Researcher: The target is UPF0225 protein F0U47_02400, from Actinomycetes; the stretch used here may be one domain of it.
Target sequence: MARRSCPCGSGASYDACCRPLHRGDRRAATAEQLMRSRYSAFAVHDAGYLLRTWHPATRPPSLDLDPRLAWEGLEVLATEAGGPDDVNGIVEFRAHHRTGRESGVLHEVSRFRRQGEQWLYVRGRTEMSTDRHTPETQPDPGGPRA
Starting binder sequence: QLTLEEELIEKFKEVFKKYGISKKFAKYFEFYDGSILLMFALKAKSEKDKEMFKELIKVYNEFVKKEEKQ

Here is the predicted structure of the unmutated complex.
Amino acid sequence: MARRSCPCGSGASYDACCRPLHRGDRRAATAEQLMRSRYSAFAVHDAGYLLRTWHPATRPPSLDLDPRLAWEGLEVLATEAGGPDDVNGIVEFRAHHRTGRESGVLHEVSRFRRQGEQWLYVRGRTEMSTDRHTPETQPDPGGPRA
Amino acid sequence: QLTLEEELIEKFKEVFKKYGISKKFAKYFEFYDGSILLMFALKAKSEKDKEMFKELIKVYNEFVKKEEKQ
């Protein structure tokens, strides 16, 4: 059985990175750590962890993760607050996904809130990109001559 | 008169009506944020359904933007 890298991109193995959080041995200390652990949970199809770390006021009634949706990379772009002593946090990230031949990028700005010692996901704004980067022959450039 | 969440539900009903889906399901999507709606869009087998979920994501993002102004 091969060891796998943690999906969150930390460079550590899953067993040394996010798995202890998924098992409940540890809690995320920051909003960013929570966000990374939730990304990993999506990647390993751990819906229970996602529901347990969702703020109760915004938690979905059920969560069915499609095993054919692959998460292929995570880029954390910025954080605002969300440290160990904060009660609110914002994390901006890009997540790369693939379903069969189709791939895309999710760009999200997510808000997190700490209740007691537990960071919880609240809501996020999400943009999808389906562009393939080979735009083409565009007729009108939108320049000043028009 | 309407709360932001009630307004979200009303806008979800408008999208469902546009796509021929019963409006009674709108309140069940109140708790499905953009990441969940994205997963529905990615799983959708028809372009019509995929576009519907993309519209729901836009509606949800506007709701979140209004909420952020508080």
Every structure and outcome discussed here is computed by a structure prediction model, and none has been tested in the laboratory. Round one takes isoleucine 57 to valine, in the binder's helix 4. Ile57 only grazes the target's Thr126 and Met128. What happens?

Modeller: The variant is a poorer predicted binder than the starting design, which stays the incumbent. The model no longer settles on a placement for it, so there are no new contacts to read. The edit removes a single carbon from a side chain at the edge of the interface, and the old contacts don't explain the drop.

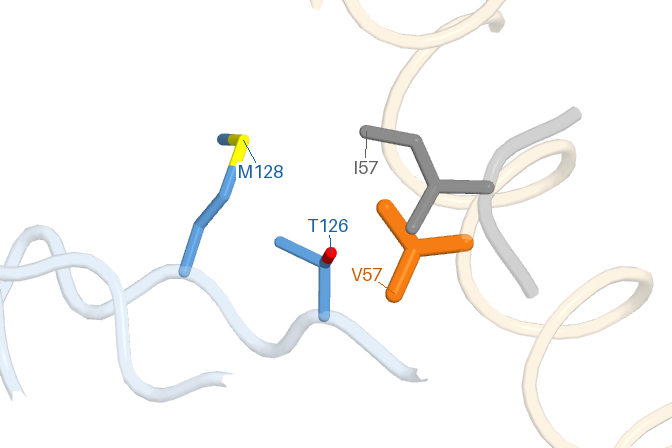
Isoleucine 57 to valine, laid onto the earlier design's pose, with the old side chain gray, the new one orange and the target's Thr126 and Met128 blue. In every panel, a dashed line is a polar contact in that particular model; the description keeps to bonds found in a majority of the models.

Researcher: Next, methionine 39 to glutamine, in helix 3. Met39 lies against the target's Phe42, Leu65 and Leu69, a greasy patch. How does a polar chain of similar length do there?

Modeller: It is about as likely to bind as the incumbent, by the model, so the starting design is kept. Gln39 holds on to Leu69 but loses Phe42 and Leu65, while the binder's Asp33 picks up contact with the target's Trp54. Perhaps the similar length lets glutamine keep enough of the contact to make up for its polarity.

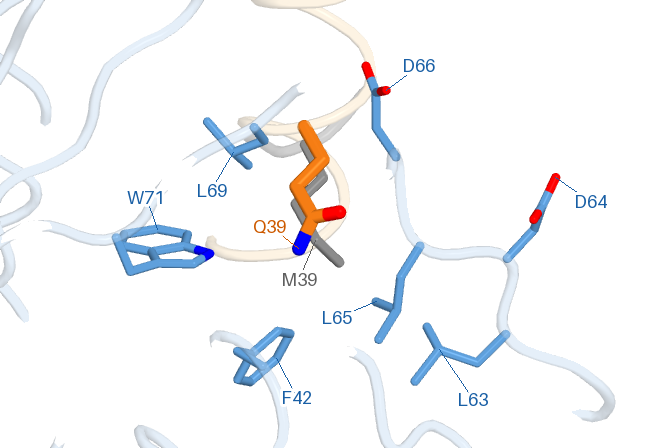
Methionine 39 to glutamine, near the target's Phe42, Leu65 and Leu69.

Researcher: Phenylalanine 31 to glycine, in helix 2. The aromatic ring rests on the target's Thr58 and Arg59, and glycine has no side chain at all.

Modeller: This one is a better predicted binder and becomes the incumbent. Gly31 merely skims Thr58, Arg59, Pro60 and Pro61. Elsewhere, the binder's Val64 gains contact with the target's Arg123. The contacts don't say why losing the ring helps; that one gain is a thin explanation.

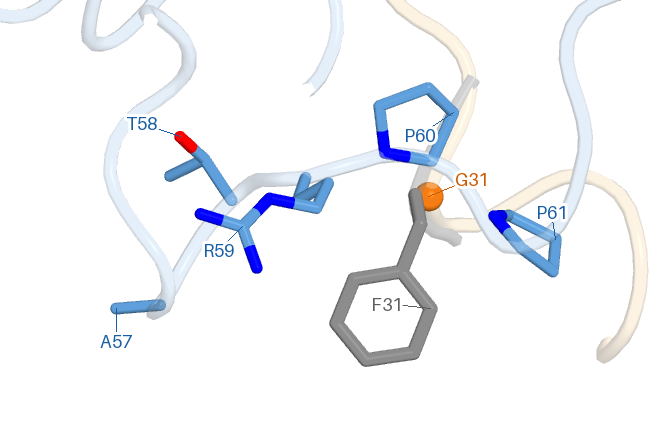
Phenylalanine 31 to glycine, near the target's Thr58, Arg59, Pro60 and Pro61.

Researcher: In helix 4, tyrosine 60 to arginine. In the incumbent Tyr60 lightly touches the target's Arg123 and Gly124. Does a long, charged chain do more?

Modeller: The edit is less likely to bind, by the model, and the incumbent holds. Arg60 now sits close to the target's Arg123, positive beside positive, and that repulsion is the likely cost. Ile57 does gain contact with Thr126, but the prediction falls all the same.

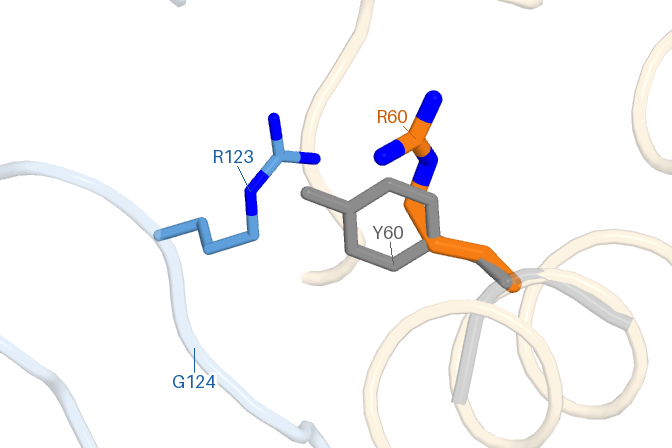
Tyrosine 60 to arginine, beside the target's Arg123 and Gly124.

Researcher: Staying in helix 4, phenylalanine 63 to methionine. Phe63 lies against the target's Arg123. Both side chains are large and nonpolar, but only one is aromatic.

Modeller: With methionine the design is a poorer predicted binder, so Phe63 stays. Met63 still covers Arg123. Around it, the binder's Tyr32 gains a hydrogen bond to the backbone of Ser62 but loses Pro61, and Ile36 reaches Phe42. Since Arg123 stays covered, the likely loss is the aromatic ring, which suits a positively charged neighbour.

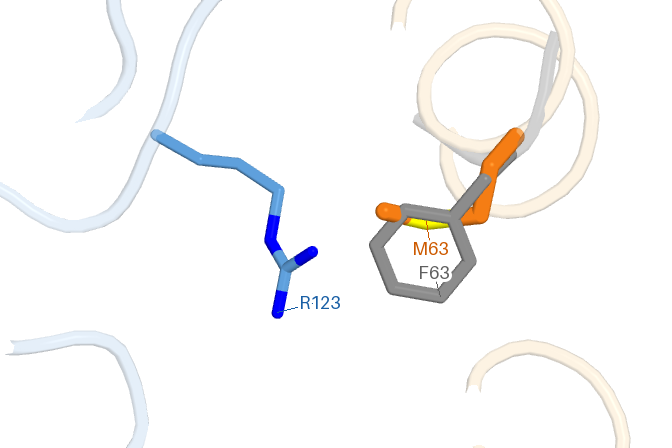
Phenylalanine 63 to methionine, against the target's Arg123.

Researcher: Now lysine 43 to aspartate, in helix 3. Lys43 forms a salt bridge with the target's Asp64 and lies along Asp66. The edit reverses the charge.

Modeller: By the model, it is far less likely to bind, and the incumbent is unchanged. The variant gets no reliable placement. The probable reason is charge: the edit gives up the salt bridge and puts a negative group where the target already has two.

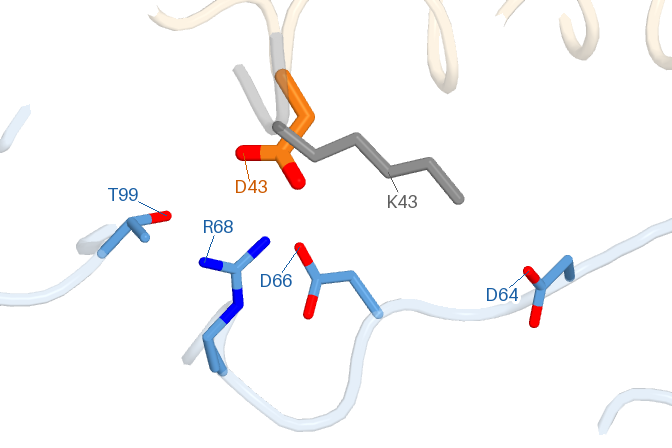
Lysine 43 to aspartate, laid onto the earlier design's pose, near the target's Asp64 and Asp66.

Researcher: The same lysine 43, this time to valine. The salt bridge to Asp64 goes again, but no charge replaces it.

Modeller: Here the design is a better predicted binder, and it becomes the incumbent. Val43 still lies against the target's Asp66, its backbone hydrogen-bonds to Arg68, and Ile36 gains contact with Pro60. Taken with the aspartate result, this suggests that the salt bridge is dispensable, while a negative charge here is not tolerated.

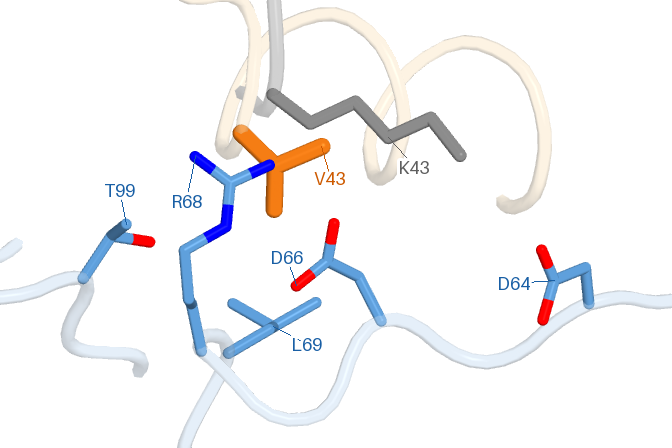
Lysine 43 to valine, near the target's Asp64, Asp66 and Arg68.

Researcher: Asparagine 61 to glutamine, in helix 4. Asn61 lies against the target's Arg125 and its side chain hydrogen-bonds to the backbone of Thr126. Glutamine carries the same amide on a chain one carbon longer.

Modeller: That is a much poorer predicted binder, and the incumbent stays. The model finds no dependable pose for it. As the chemical group is unchanged, the extra length is the likely problem: the amide may no longer fit where asparagine's did.

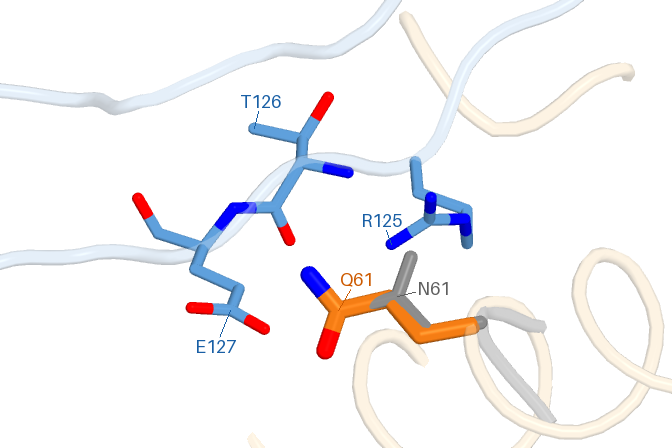
Asparagine 61 to glutamine, laid onto the earlier design's pose, near the target's Arg125 and Thr126.

Researcher: Two edits together: aspartate 33 to serine, in a loop, and isoleucine 57 to valine, in helix 4. Asp33 touches and hydrogen-bonds to the target's Tyr121, but sits near Glu108, another negative charge. Ile57 still only brushes Thr126 and Met128.

Modeller: The pair is more likely to bind, by the model, and becomes the incumbent. Ser33 keeps its contact with Tyr121, and Val57 grazes Thr126. The binder's Ser35 now hydrogen-bonds to Glu108. Ile36 swaps Pro60 for Phe42, and Met39 loses Leu65. Relief from the clash of charges at Glu108 may contribute, but the round cannot divide the gain between the two edits. Valine 57 alone did poorly in round one, though in a different incumbent.

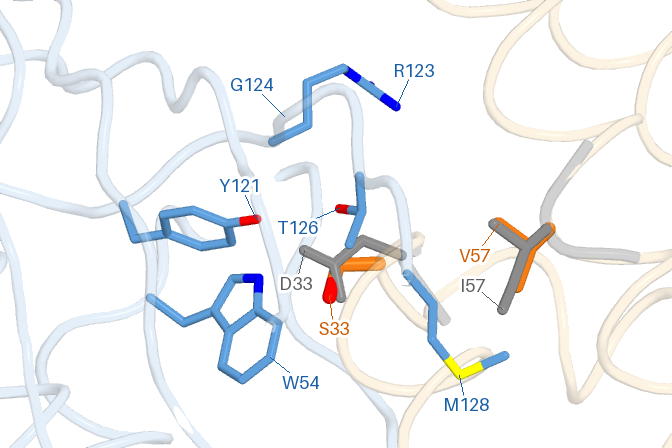
Aspartate 33 to serine with isoleucine 57 to valine, near the target's Tyr121, Thr126 and Met128.

Researcher: Lysine 45 to glycine, in the loop after helix 3. Lys45 makes only slight contact with the target's Arg68.

Modeller: The result is a much poorer predicted binder, so Lys45 remains. Gly45 has no lasting contact with the target, and the binder's Leu38 loses Thr126. Those losses look too small to account for the fall. Glycine's added flexibility in the loop is one possibility, but the contacts don't show it.

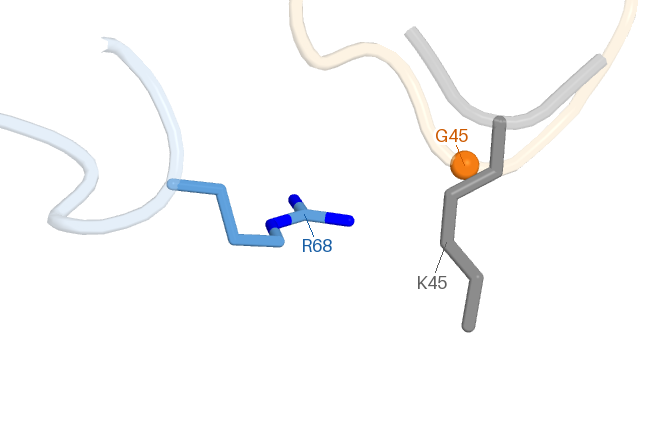
Lysine 45 to glycine, near the target's Arg68.

Researcher: Leucine 42 to isoleucine, in helix 3. Leu42 sits against the target's Leu69, His97 and Met128. The edit keeps the size and greasiness but moves the branch point.

Modeller: It is far less likely to bind, by the model, and the incumbent stands. No trustworthy pose emerges. With size and polarity matched, the changed shape is the likely culprit, at least in this incumbent.

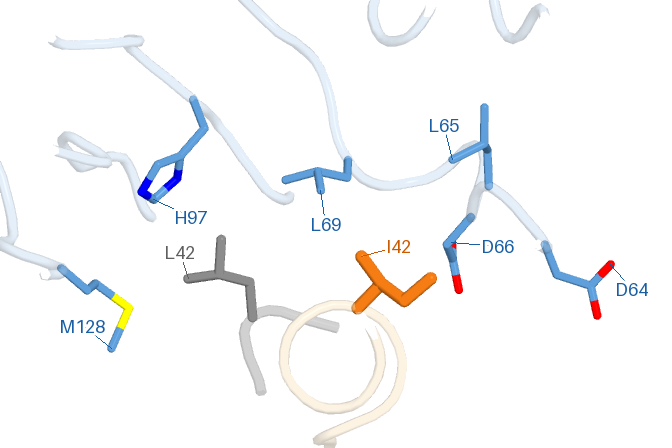
Leucine 42 to isoleucine, laid onto the earlier design's pose, near the target's Leu69, His97 and Met128.

Researcher: One turn earlier in the same helix, leucine 38 to alanine. Leu38 packs against the target's Leu106, Thr126 and Met128, and alanine is much smaller.

Modeller: Alanine makes a better predicted binder, which becomes the incumbent. Ala38 keeps Leu106 and Met128 but gives up Thr126, and Ser35 loses its hydrogen bond to Glu108. The count of contacts falls while the prediction improves, so perhaps leucine was a little too bulky for this spot.

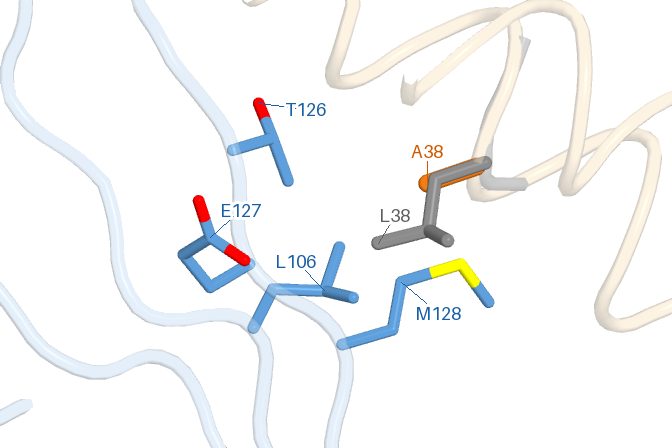
Leucine 38 to alanine, near the target's Leu106, Thr126 and Met128.

Researcher: Serine 35 to phenylalanine, at the start of helix 3. The backbone of Ser35 hydrogen-bonds to the target's Thr126.

Modeller: This is a much poorer predicted binder, and the incumbent is kept. The model cannot place the variant with any certainty. A large aromatic ring in place of a small polar side chain is probably too big for the space.

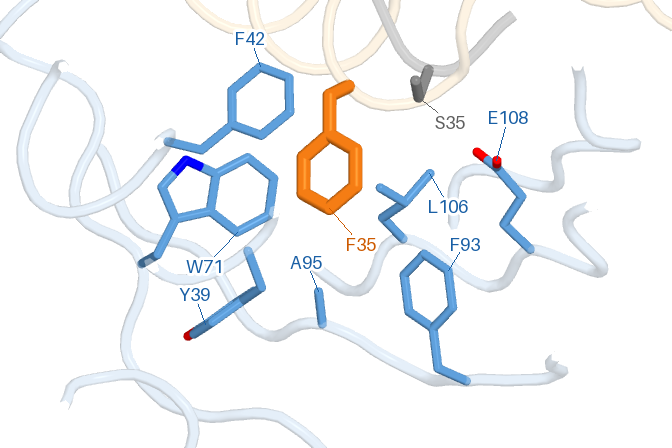
Serine 35 to phenylalanine, with the target's Phe42, Trp71, Leu106 and Glu108 among the residues drawn.

Researcher: Leucine 42 to isoleucine again, now with alanine at 38. Leu42 still touches Leu69, His97 and Met128.

Modeller: This time it is level with the incumbent as a predicted binder, and Leu42 is retained. Ile42 keeps His97 and adds Leu106, while Val43 takes up contact with Leu69. The incumbent now differs from the earlier one only at position 38, so the smaller alanine may leave room for isoleucine's shape.

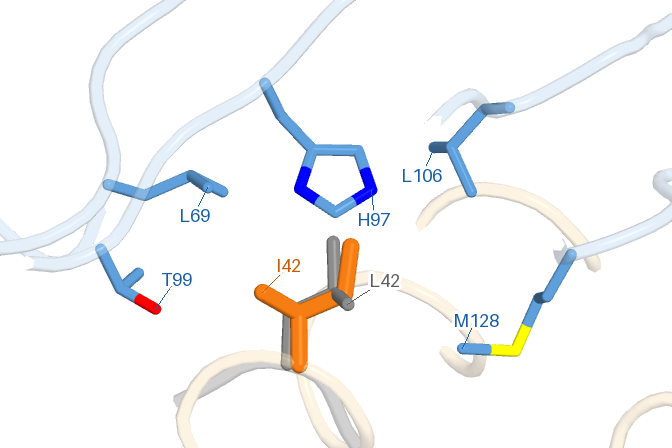
Leucine 42 to isoleucine with alanine at 38, near the target's Leu69, His97 and Leu106.

Researcher: Serine 33 to valine, in the loop. Ser33 lies against the target's Tyr121.

Modeller: By the model, the valine variant is far less likely to bind, and Ser33 stays. It has no credible pose. Serine and the original aspartate are both polar and valine is not, so lost polarity is a plausible reason.

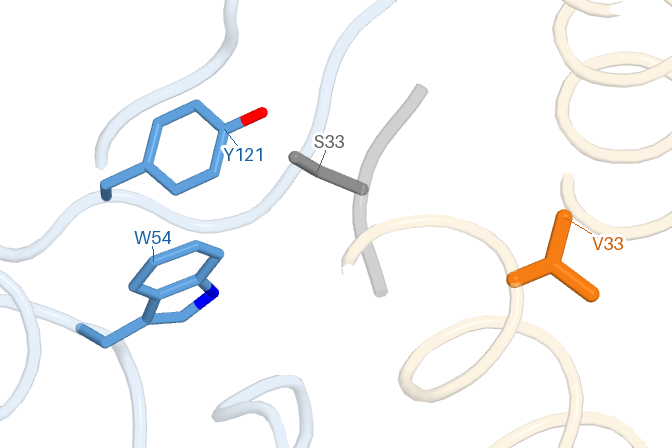
Serine 33 to valine, laid onto the earlier design's pose, near the target's Trp54 and Tyr121.

Researcher: Glutamate 68 to aspartate, near the end of helix 4. Glu68 forms a salt bridge with the target's Arg125. The charge stays and the chain shortens.

Modeller: The two are equally likely to bind, by the model, so the incumbent is unchanged. Asp68 pairs with Arg111 instead of Arg125. With several arginines nearby, the negative charge probably matters more than the chain length.

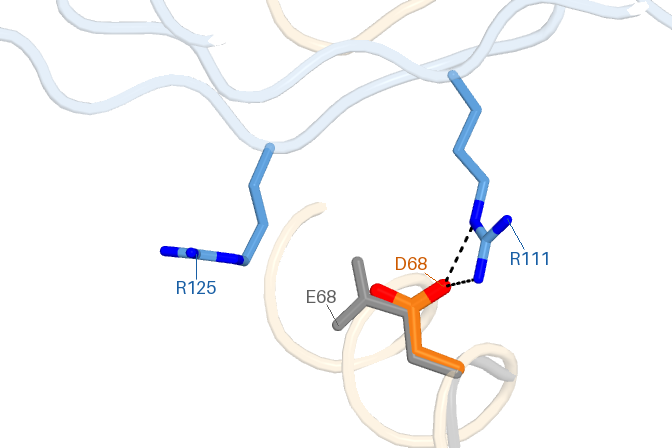
Glutamate 68 to aspartate, near the target's Arg111 and Arg125.

Researcher: Serine 35 to phenylalanine together with glutamate 68 to aspartate. The old contacts are the same: Ser35's backbone with Thr126, Glu68 with Arg125.

Modeller: The pair is a much poorer predicted binder, and the incumbent holds. Neither new residue gets a secure placement. Aspartate 68 alone was neutral and phenylalanine 35 alone did just as badly, so the bulky ring is the likely cause.

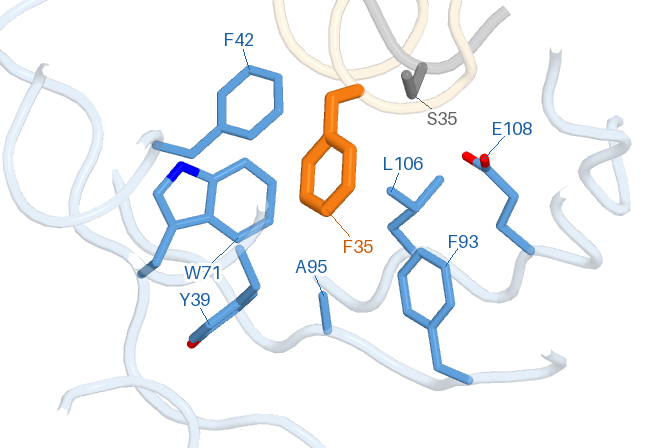
Serine 35 to phenylalanine, from the round that also edits position 68, with the target's Phe42, Trp71 and Leu106 among the residues drawn.

Researcher: Lysine 24 to serine, in helix 2, with serine 35 to phenylalanine. Lys24 has no lasting contact with the target; Ser35 is as before.

Modeller: This too is far less likely to bind, by the model, and the incumbent stays. Again there is no firm pose. Phenylalanine 35 is enough to explain it, which leaves the effect of serine 24 unknown.

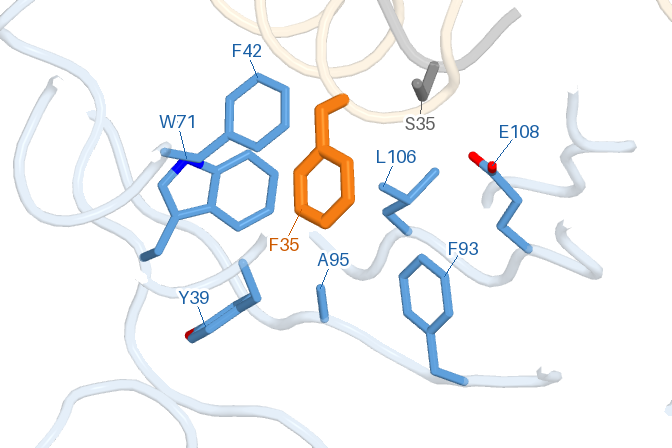
Serine 35 to phenylalanine, from the round that also edits position 24, with the target's Phe42, Trp71 and Leu106 among the residues drawn.

Researcher: Which design comes out best overall?

Modeller: The incumbent from the leucine 38 to alanine round. It carries glycine 31, serine 33, alanine 38, valine 43 and valine 57, and is a far better predicted binder than the starting design.
Final binder sequence: QLTLEEELIEKFKEVFKKYGISKKFAKYFEGYSGSILAMFALVAKSEKDKEMFKELVKVYNEFVKKEEKQ

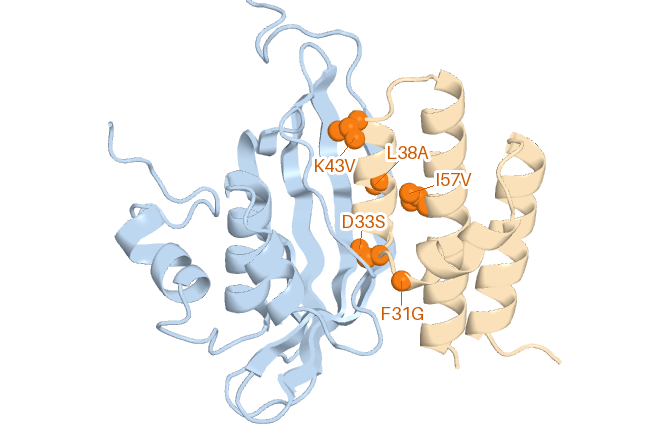
The whole final complex, with the target pale blue, the binder pale orange and the side chains that differ from the start as orange spheres.

Researcher: So what does this target want from a binder?

Modeller: The predictions favor a greasy helix 3 that is not overfilled. Ile36, Met39 and Leu42 cover the target's Phe42, Trp54, Leu69 and His97. Glutamine is tolerated at 39 in the starting design, and isoleucine at 42 only once 38 is alanine. Position 38 favors small alanine over leucine, and 35 favors serine over phenylalanine.

Beside Asp64 and Asp66, position 43 favors uncharged valine over lysine, and aspartate is the one to avoid. At 33, near Tyr121 and Glu108, serine looks good and valine poor, though serine's gain arrived together with valine 57.

Helix 4 faces the target's arginines, 111, 123 and 125. It favors acids at 67 and 68, where aspartate serves as well as glutamate at 68, plus aromatic Phe63 and uncharged Tyr60; arginine at 60 is best avoided. Asn61 appears to need its exact length.

Two preferences remain unexplained by contacts: glycine over phenylalanine at 31, and lysine over glycine at 45.